Student: The target is the C-terminal domain-containing protein of the sporulation initiation factor Spo0A type, from Erysipelotrichales: MMDTLTKELYEEVTNLLHDMGTPAHIKGHYYLSSAILEVYDHPELLKNMMNGLYATIAEAYDTTPSCVERSIRNAVEATLDRGDVDFLYSVFRNTISKNKGKPTNREFIMMVVDVLRVRHM

The starting minibinder has 73 residues: MEEEERRRGRFDPELYEKLVRAYDDLKEGKVGKEEAIRLVERAKAQIQEGYPRNPLFAFVWVKLKRLLKELEQ

Structure prediction before any mutation:
């Protein structure tokens, strides 16, 4: 049933973001959680961030795609600034390198979704 | 935490379960389109309040709304 899988997935997303150090009470945490859930179900939304993923979330939260983008970026930056570097490398493995700058929103979301999909295999 | 959320009127676990059931019923071809439309409207209020568990409502809201659009064709 959708309910059981949805609650389990949401709990995993929440726990993973917490373990990575994402601040729990900022708008970006909620939007990022929603984005991860949506991409897990509909990866095609990553093809156009503004008109796909951000627009979908913005409609649900009665806000704008730009607000969603900025809020998610703030959450991603906070995660990488505050998070345990060794833990982040263990979760993302070879998708993060010392020589590459901070990931984009798309890259971060895609990496988290990939982790969740591997766990469900 | 669900008890506190329910007490403040921001999270309604019964509404969430109704949304999930409405989605499953519509997906299986059962009747309930009008009830699903009403539930989508009610769930919007809980998303807008910014409560920590609103991503669950947002996810089901998006899925149900997407399914309702698909059925309009």
């Amino acid at each position: 049933m959708m309910d059981t899988l949805t609650k389990e997935l949401y709990e995993e997303v929440t726990n993973l973001l917490h373990d990575m150090g994402t601040p729990a009470h900022i708008k970006g945490h909620y939007y990022l959680s929603s984005a991860i859930l949506e991409v897990y179900d509909h990866p095609e939304l990553l093809k156009n961030m503004m008109n796909g993923l951000y627009a979908t979330i913005a409609e649900a939260y009665d806000t704008t795609p730009s607000c969603v983008e900025r809020s998610i970026r703030n959450a991603v930056e906070a995660t990488l600034d505050r998070g345990d570097v060794d833990f982040l490398y263990s979760v993302f493995r070879n998708t993060i390198s010392k020589n590459k700058g901070k990931p984009t929103n798309r890259e971060f979301i895609m990496m988290v979704v990939d982790v969740l999909r591997v766990r469900h295999m | 935490m669900e008890e506190e959320e329910r007490r403040r009127g921001r999270f309604d676990p019964e509404l969430y379960e109704k949304l999930v059931r409405a989605y499953d019923d519509l997906k299986e071809g059962k009747v309930g389109k009008e009830e699903a439309i009403r539930l989508v409207e009610r769930a919007k209020a809980q998303i807008q309040e910014g409560y920590p568990r609103n991503p669950l409502f947002a996810f089901v809201w998006v899925k149900l709304k997407r399914l309702l659009k698909e059925l309009e064709q």

Where do they meet?

Tutor: On a mostly helical patch of the target, where Y10, L37, A60 and Y61 offer nonpolar surface amid the acidic D3, E38, D41 and E59. The binder's fourth helix makes most of the contact, helped by its second and third. All structures here are modeled, so every binding effect is a prediction rather than a measurement.

Student: What does the binder mutation V62→S do?

Tutor: V62, in helix 4, rests against target E38 and T56. The variant ranks better and becomes the running best. Serine hydrogen-bonds to E38, and that carboxylate probably prefers a hydroxyl neighbor to valine's methyl groups.

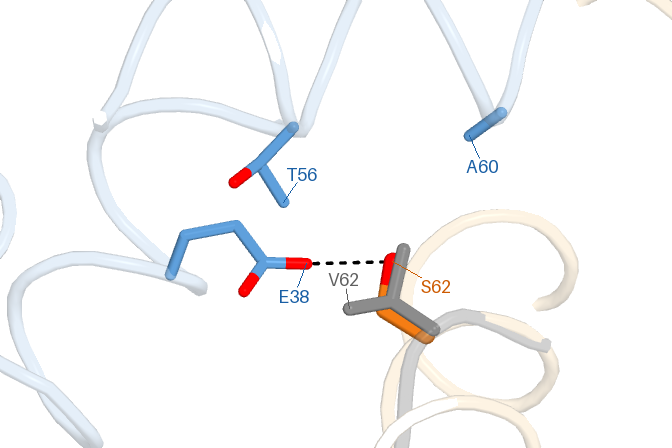
V62→S near target E38, T56 and A60, with the old side chain gray, the new one orange and target residues blue. Each close-up shows one of several predicted models, with close polar atoms joined by dashes; the discussion ignores those that don't recur across predictions.

Student: How about Y16→F/P52→E/A58→F?

Tutor: Y16, in helix 2, hydrogen-bonds to the backbone of target D3. Loop residue P52 grazes target Y61, which A58 contacts from helix 4. This variant ranks worse and is dropped. F58 gains broad contact, E52 still only grazes Y61, and F16 meets target K7 but loses the hydrogen bond. That loss may outweigh the added packing, though the mutations aren't separated.

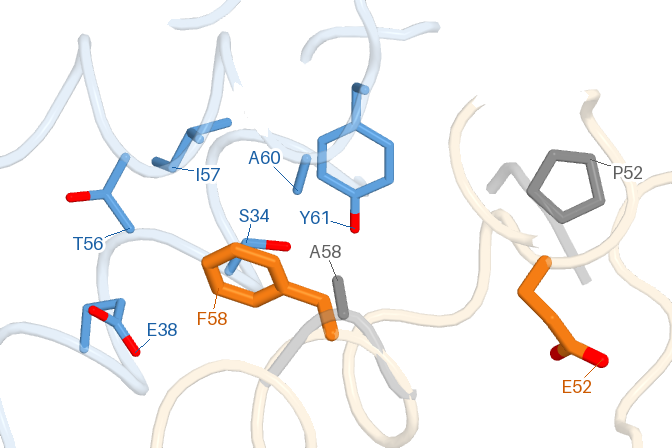
A58→F and P52→E with target S34, E38, T56, I57, A60 and Y61.

Student: And R8→L/L19→M/P52→L?

Tutor: R8 in helix 1 and L19 in helix 2 have no lasting target contact, and P52 has very little. Predicted binding is weaker. None of the replacements engages the target, so direct contacts don't explain it.

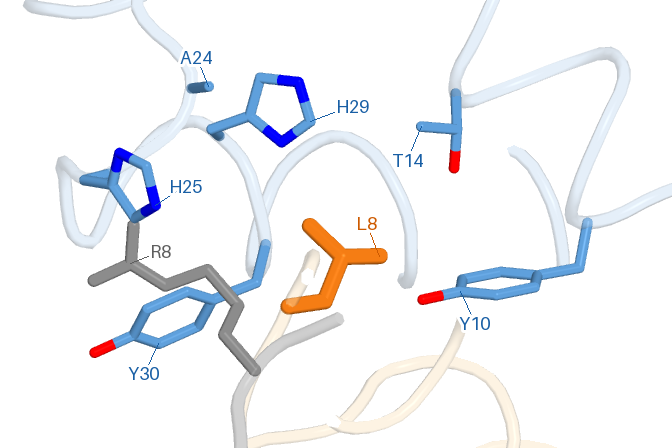
R8→L with target Y10, T14, H29 and Y30.

Student: What happens with N54→A/A58→F/F59→M?

Tutor: All lie in helix 4. N54 brushes target Y10 and Y61, A58 touches Y61, and F59 lies against target T6, L37, E38 and D41. The variant is predicted to bind better, and all three mutations carry forward. A54 settles on Y61, F58 spreads across target S34, E38, T56, I57, A60 and Y61, and M59 meets target T6, L9 and L37. The new ring plausibly fills space that alanine leaves empty. But A58→F also appears in a worse variant, so it can't take sole credit.

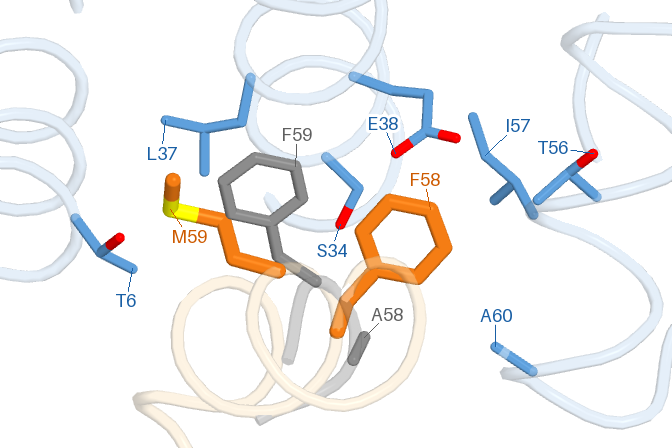
A58→F and F59→M among target T6, S34, L37, E38, T56, I57 and A60.

Student: What about V31→L/Q46→W?

Tutor: Neither V31, in a loop, nor Q46, in helix 3, steadily touches the target. The pair ranks better and joins the running best. The new side chains also stay off the interface, leaving the gain unexplained by contacts.

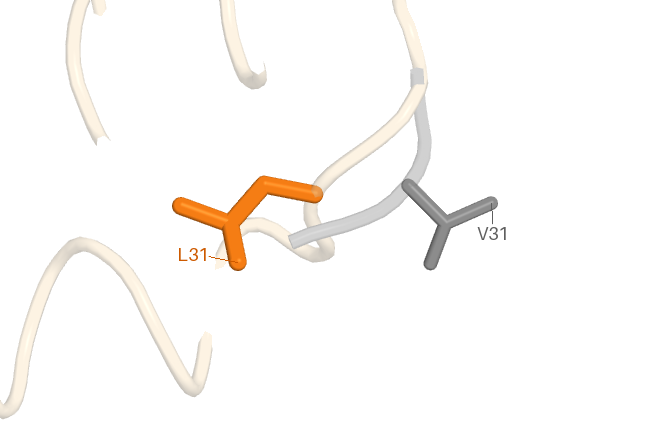
V31→L, with no target residue near enough to show.

Student: How does Y23→I/I47→V/R66→K fare?

Tutor: Y23, in helix 2, touches target M2, and I47, in helix 3, touches target A60 and Y61. R66, in helix 4, forms a salt bridge with target E38 and both packs against and hydrogen-bonds to target H42. The variant ranks far worse. V47 keeps its partners, but I23 loses M2, and K66 loses the hydrogen bond while retaining the salt bridge. Lysine may be unable to replace arginine's branched array of donors, though any of the three could contribute.

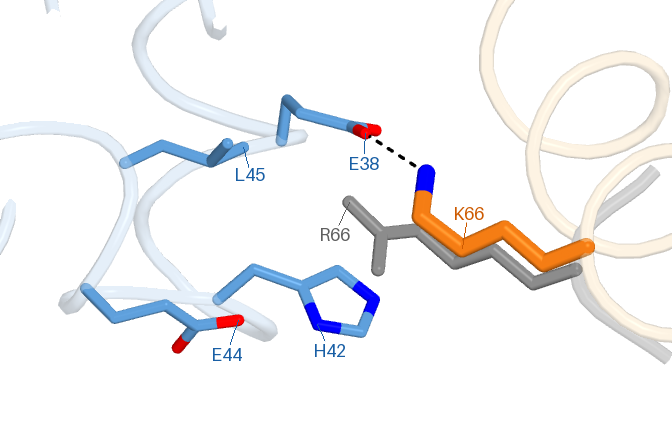
R66→K beside target E38, H42, E44 and L45.

Student: What does Y16→F do alone?

Tutor: Y16 lies against target D3 and K7, hydrogen-bonding to D3's backbone. The mutation is predicted to weaken binding greatly. F16 touches target D3 and T6 without that bond. Since only a hydroxyl is removed, that group likely anchors the ring.

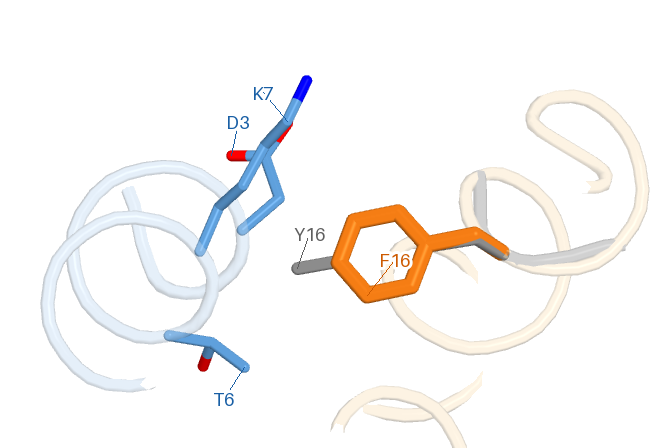
Y16→F beside target D3, T6 and K7.

Student: And V20→N/K44→Y/R66→T?

Tutor: V20, in helix 2, touches target D3; K44, in helix 3, touches target A60; and R66 holds target E38 and H42. This ranks far worse. The binder can't be placed reliably, so its new contacts are unknown. Threonine, short and uncharged, can't form arginine's salt bridge, which is one possible cause.

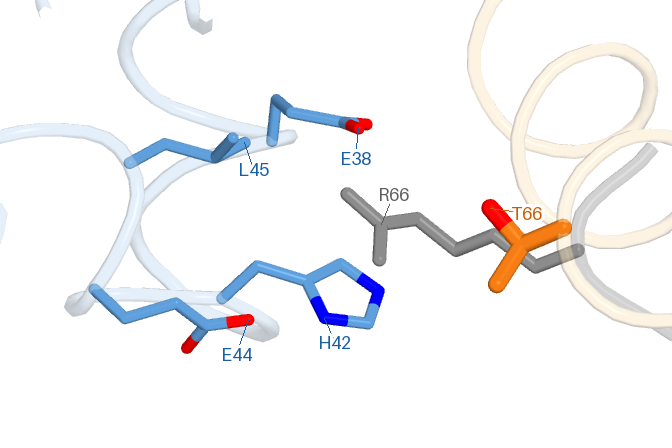
R66→T with target E38, H42, E44 and L45.

Student: What about M59→I?

Tutor: M59 reaches target T6, L9 and L37. With isoleucine, the design is predicted to bind worse. Only the L37 contact remains, suggesting that a shorter, branched side chain can't span this patch.

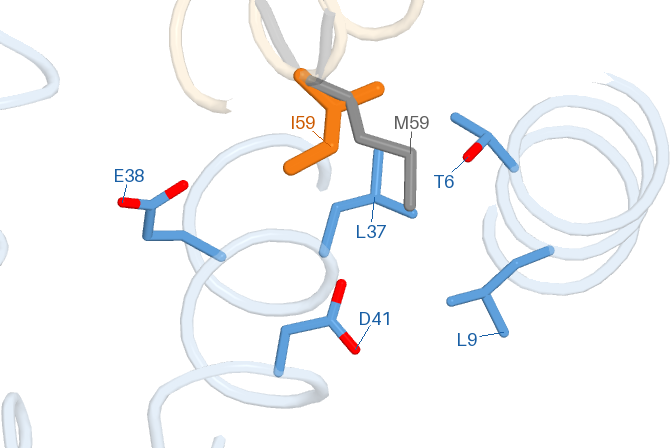
M59→I among target T6, L9, L37, E38 and D41.

Student: And I47→M?

Tutor: I47 sits against target A60 and Y61. Methionine ranks far worse. It keeps both partners, but binder Q48 loses a hydrogen bond to A60's backbone, and binder W61 loses target T56. Isoleucine's shape may help seat its neighbors.

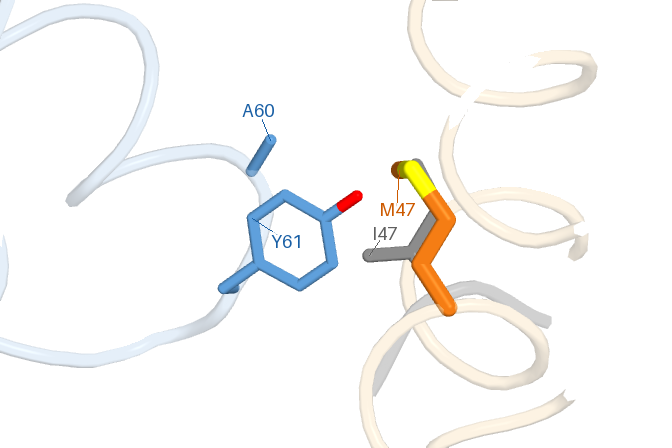
I47→M beside target A60 and Y61.

Student: What does R53→Y do?

Tutor: R53, in a loop, leans on target Y10 and brings its positive charge near target K7. The mutation is predicted to weaken binding. Tyrosine keeps the Y10 contact and removes the repulsion, so local contacts don't explain this. Binder Q48 again loses its backbone bond, which may matter.

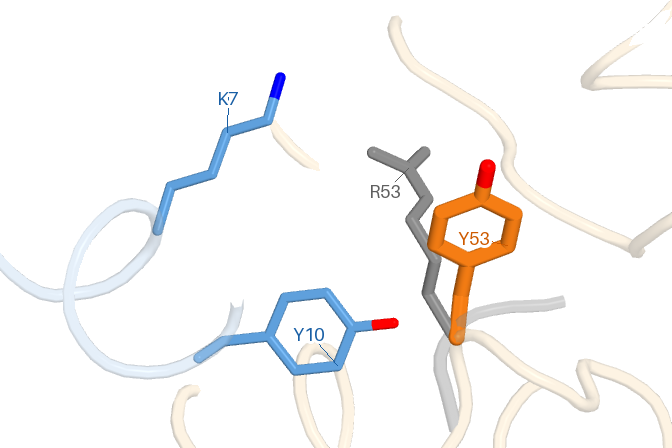
R53→Y beside target K7 and Y10.

Student: How about Y16→L/D24→I/R66→H?

Tutor: Y16 bonds to target D3, D24 in helix 2 skims target M1, and R66 engages target E38 and H42. The variant ranks far worse, and no trustworthy arrangement of the complex emerges. Replacing two polar anchors at once is a plausible reason.

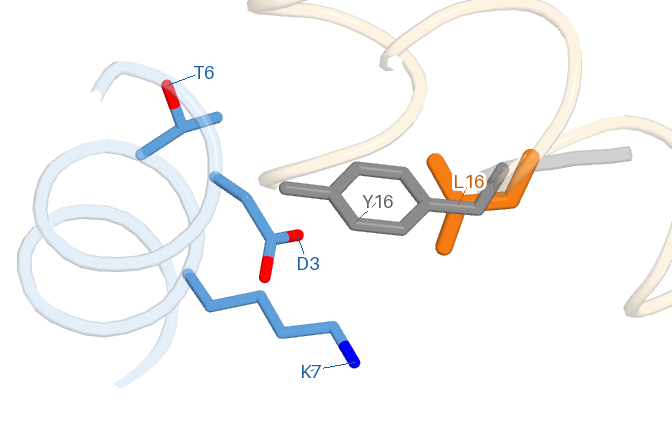
Y16→L, with the variant laid onto the earlier design's pose, near target D3, T6 and K7.

Student: And I47→N/V60→L?

Tutor: I47 contacts target A60 and Y61, while V60, in helix 4, just reaches target T6. Predicted binding is much weaker. Both replacements keep those partners, but binder Q48 loses its hold on A60 and Y61. Polar asparagine probably suits this nonpolar spot poorly, though its effect isn't isolated.

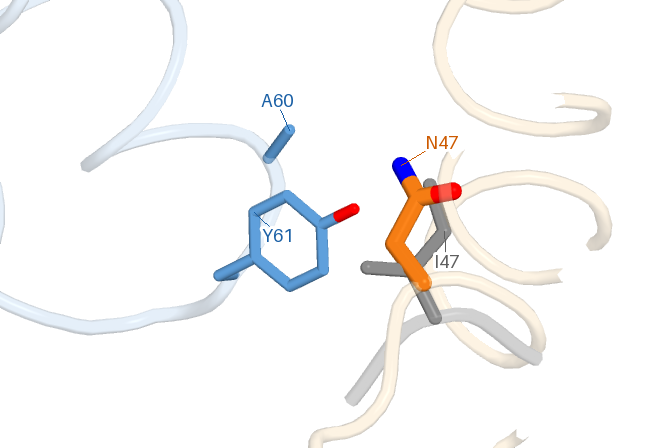
I47→N beside target A60 and Y61.

Student: What happens with R8→L/Y16→F/K63→R?

Tutor: R8 is off the interface, Y16 bonds to target D3, and K63, in helix 4, touches target M2 and pairs with target D41. This ranks worse. R63 keeps the salt bridge and trades M2 for a hydrogen bond to target T6, while L8 stays clear. F16 packs against target D3, T6 and K7, but its missing hydroxyl is again the likely cost.

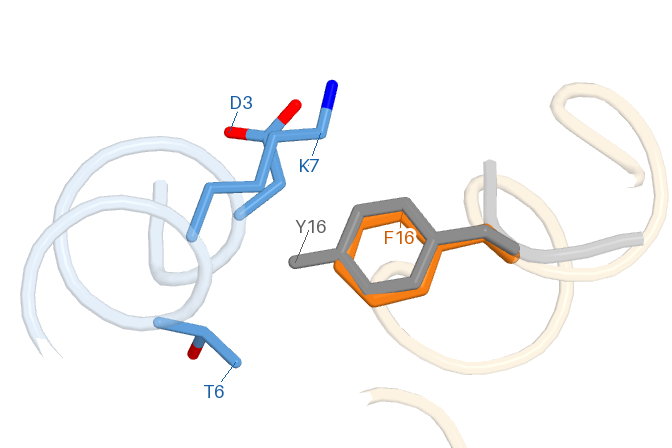
Y16→F with target D3, T6 and K7.

Student: What about F58→A/S62→V?

Tutor: F58 covers target S34, E38, T56, I57 and A60, and S62 hydrogen-bonds to E38. Restoring the starting residues ranks far worse. A58 touches only target Y61, and V62 meets E38 and T56 without the bond. Both losses probably count.

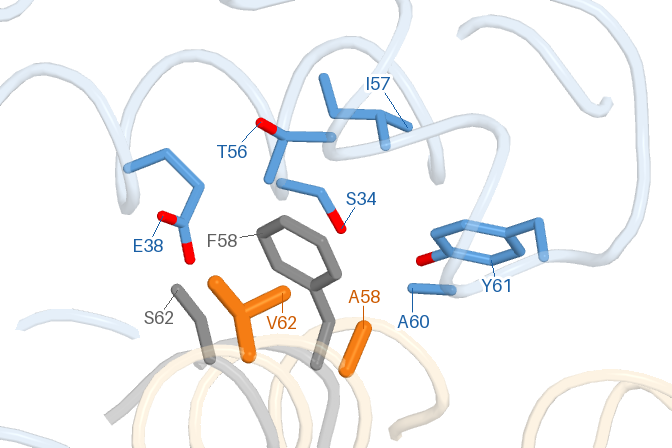
F58→A and S62→V among target S34, E38, T56, I57, A60 and Y61.

Student: And L56→F?

Tutor: L56, in helix 4, nestles against target T6, K7 and Y10. The variant is predicted to bind worse. F56 keeps only Y10, and binder Y16 loses its bond to target D3, so the larger ring may disturb the local fit.

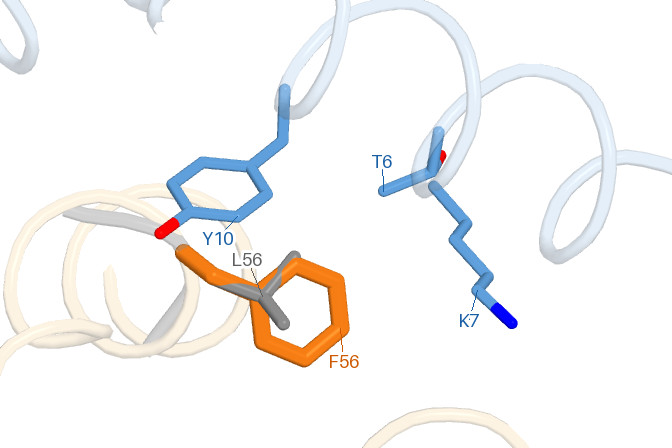
L56→F beside target T6, K7 and Y10.

Student: Which design is best overall?

Tutor: The one carrying V31→L/Q46→W/N54→A/A58→F/F59→M/V62→S. It ranks far better than the start, and its interface is confidently predicted: MEEEERRRGRFDPELYEKLVRAYDDLKEGKLGKEEAIRLVERAKAWIQEGYPRAPLFFMVWSKLKRLLKELEQ

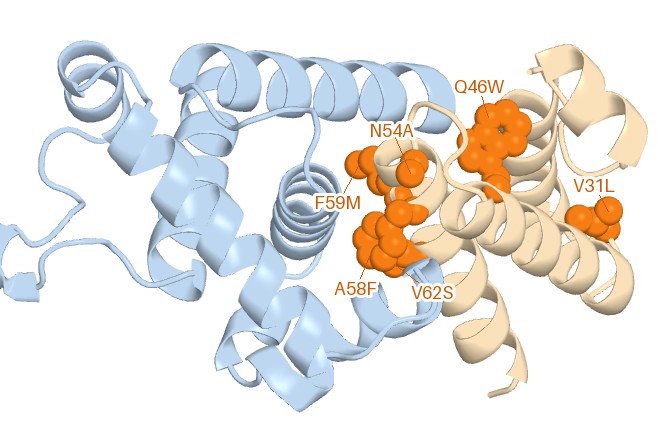
The final complex, with the target pale blue, the binder pale orange and side chains that differ from the start as orange spheres.

Student: So what does this target want from a binder?

Tutor: The predictions favor a fitted nonpolar center on helix 4: leucine at 56, an aromatic ring at 58 against target T56, I57 and A60, and flexible methionine at 59 reaching target L9 and L37. Isoleucine at 47 supports it beside target Y61.

Around that center, they favor well-placed polar groups: tyrosine at 16 for target D3's backbone, serine at 62 for target E38, and probably arginine at 66 for target E38 and H42, although it only changes alongside other positions. Binder Q48's bond to target A60 also looks worth preserving.

They disfavor removing those donors, swapping isoleucine at 47 for methionine, shortening 59 or enlarging 56. Even exchanging one nonpolar side chain for another can weaken predicted binding, so shape appears to matter alongside chemistry.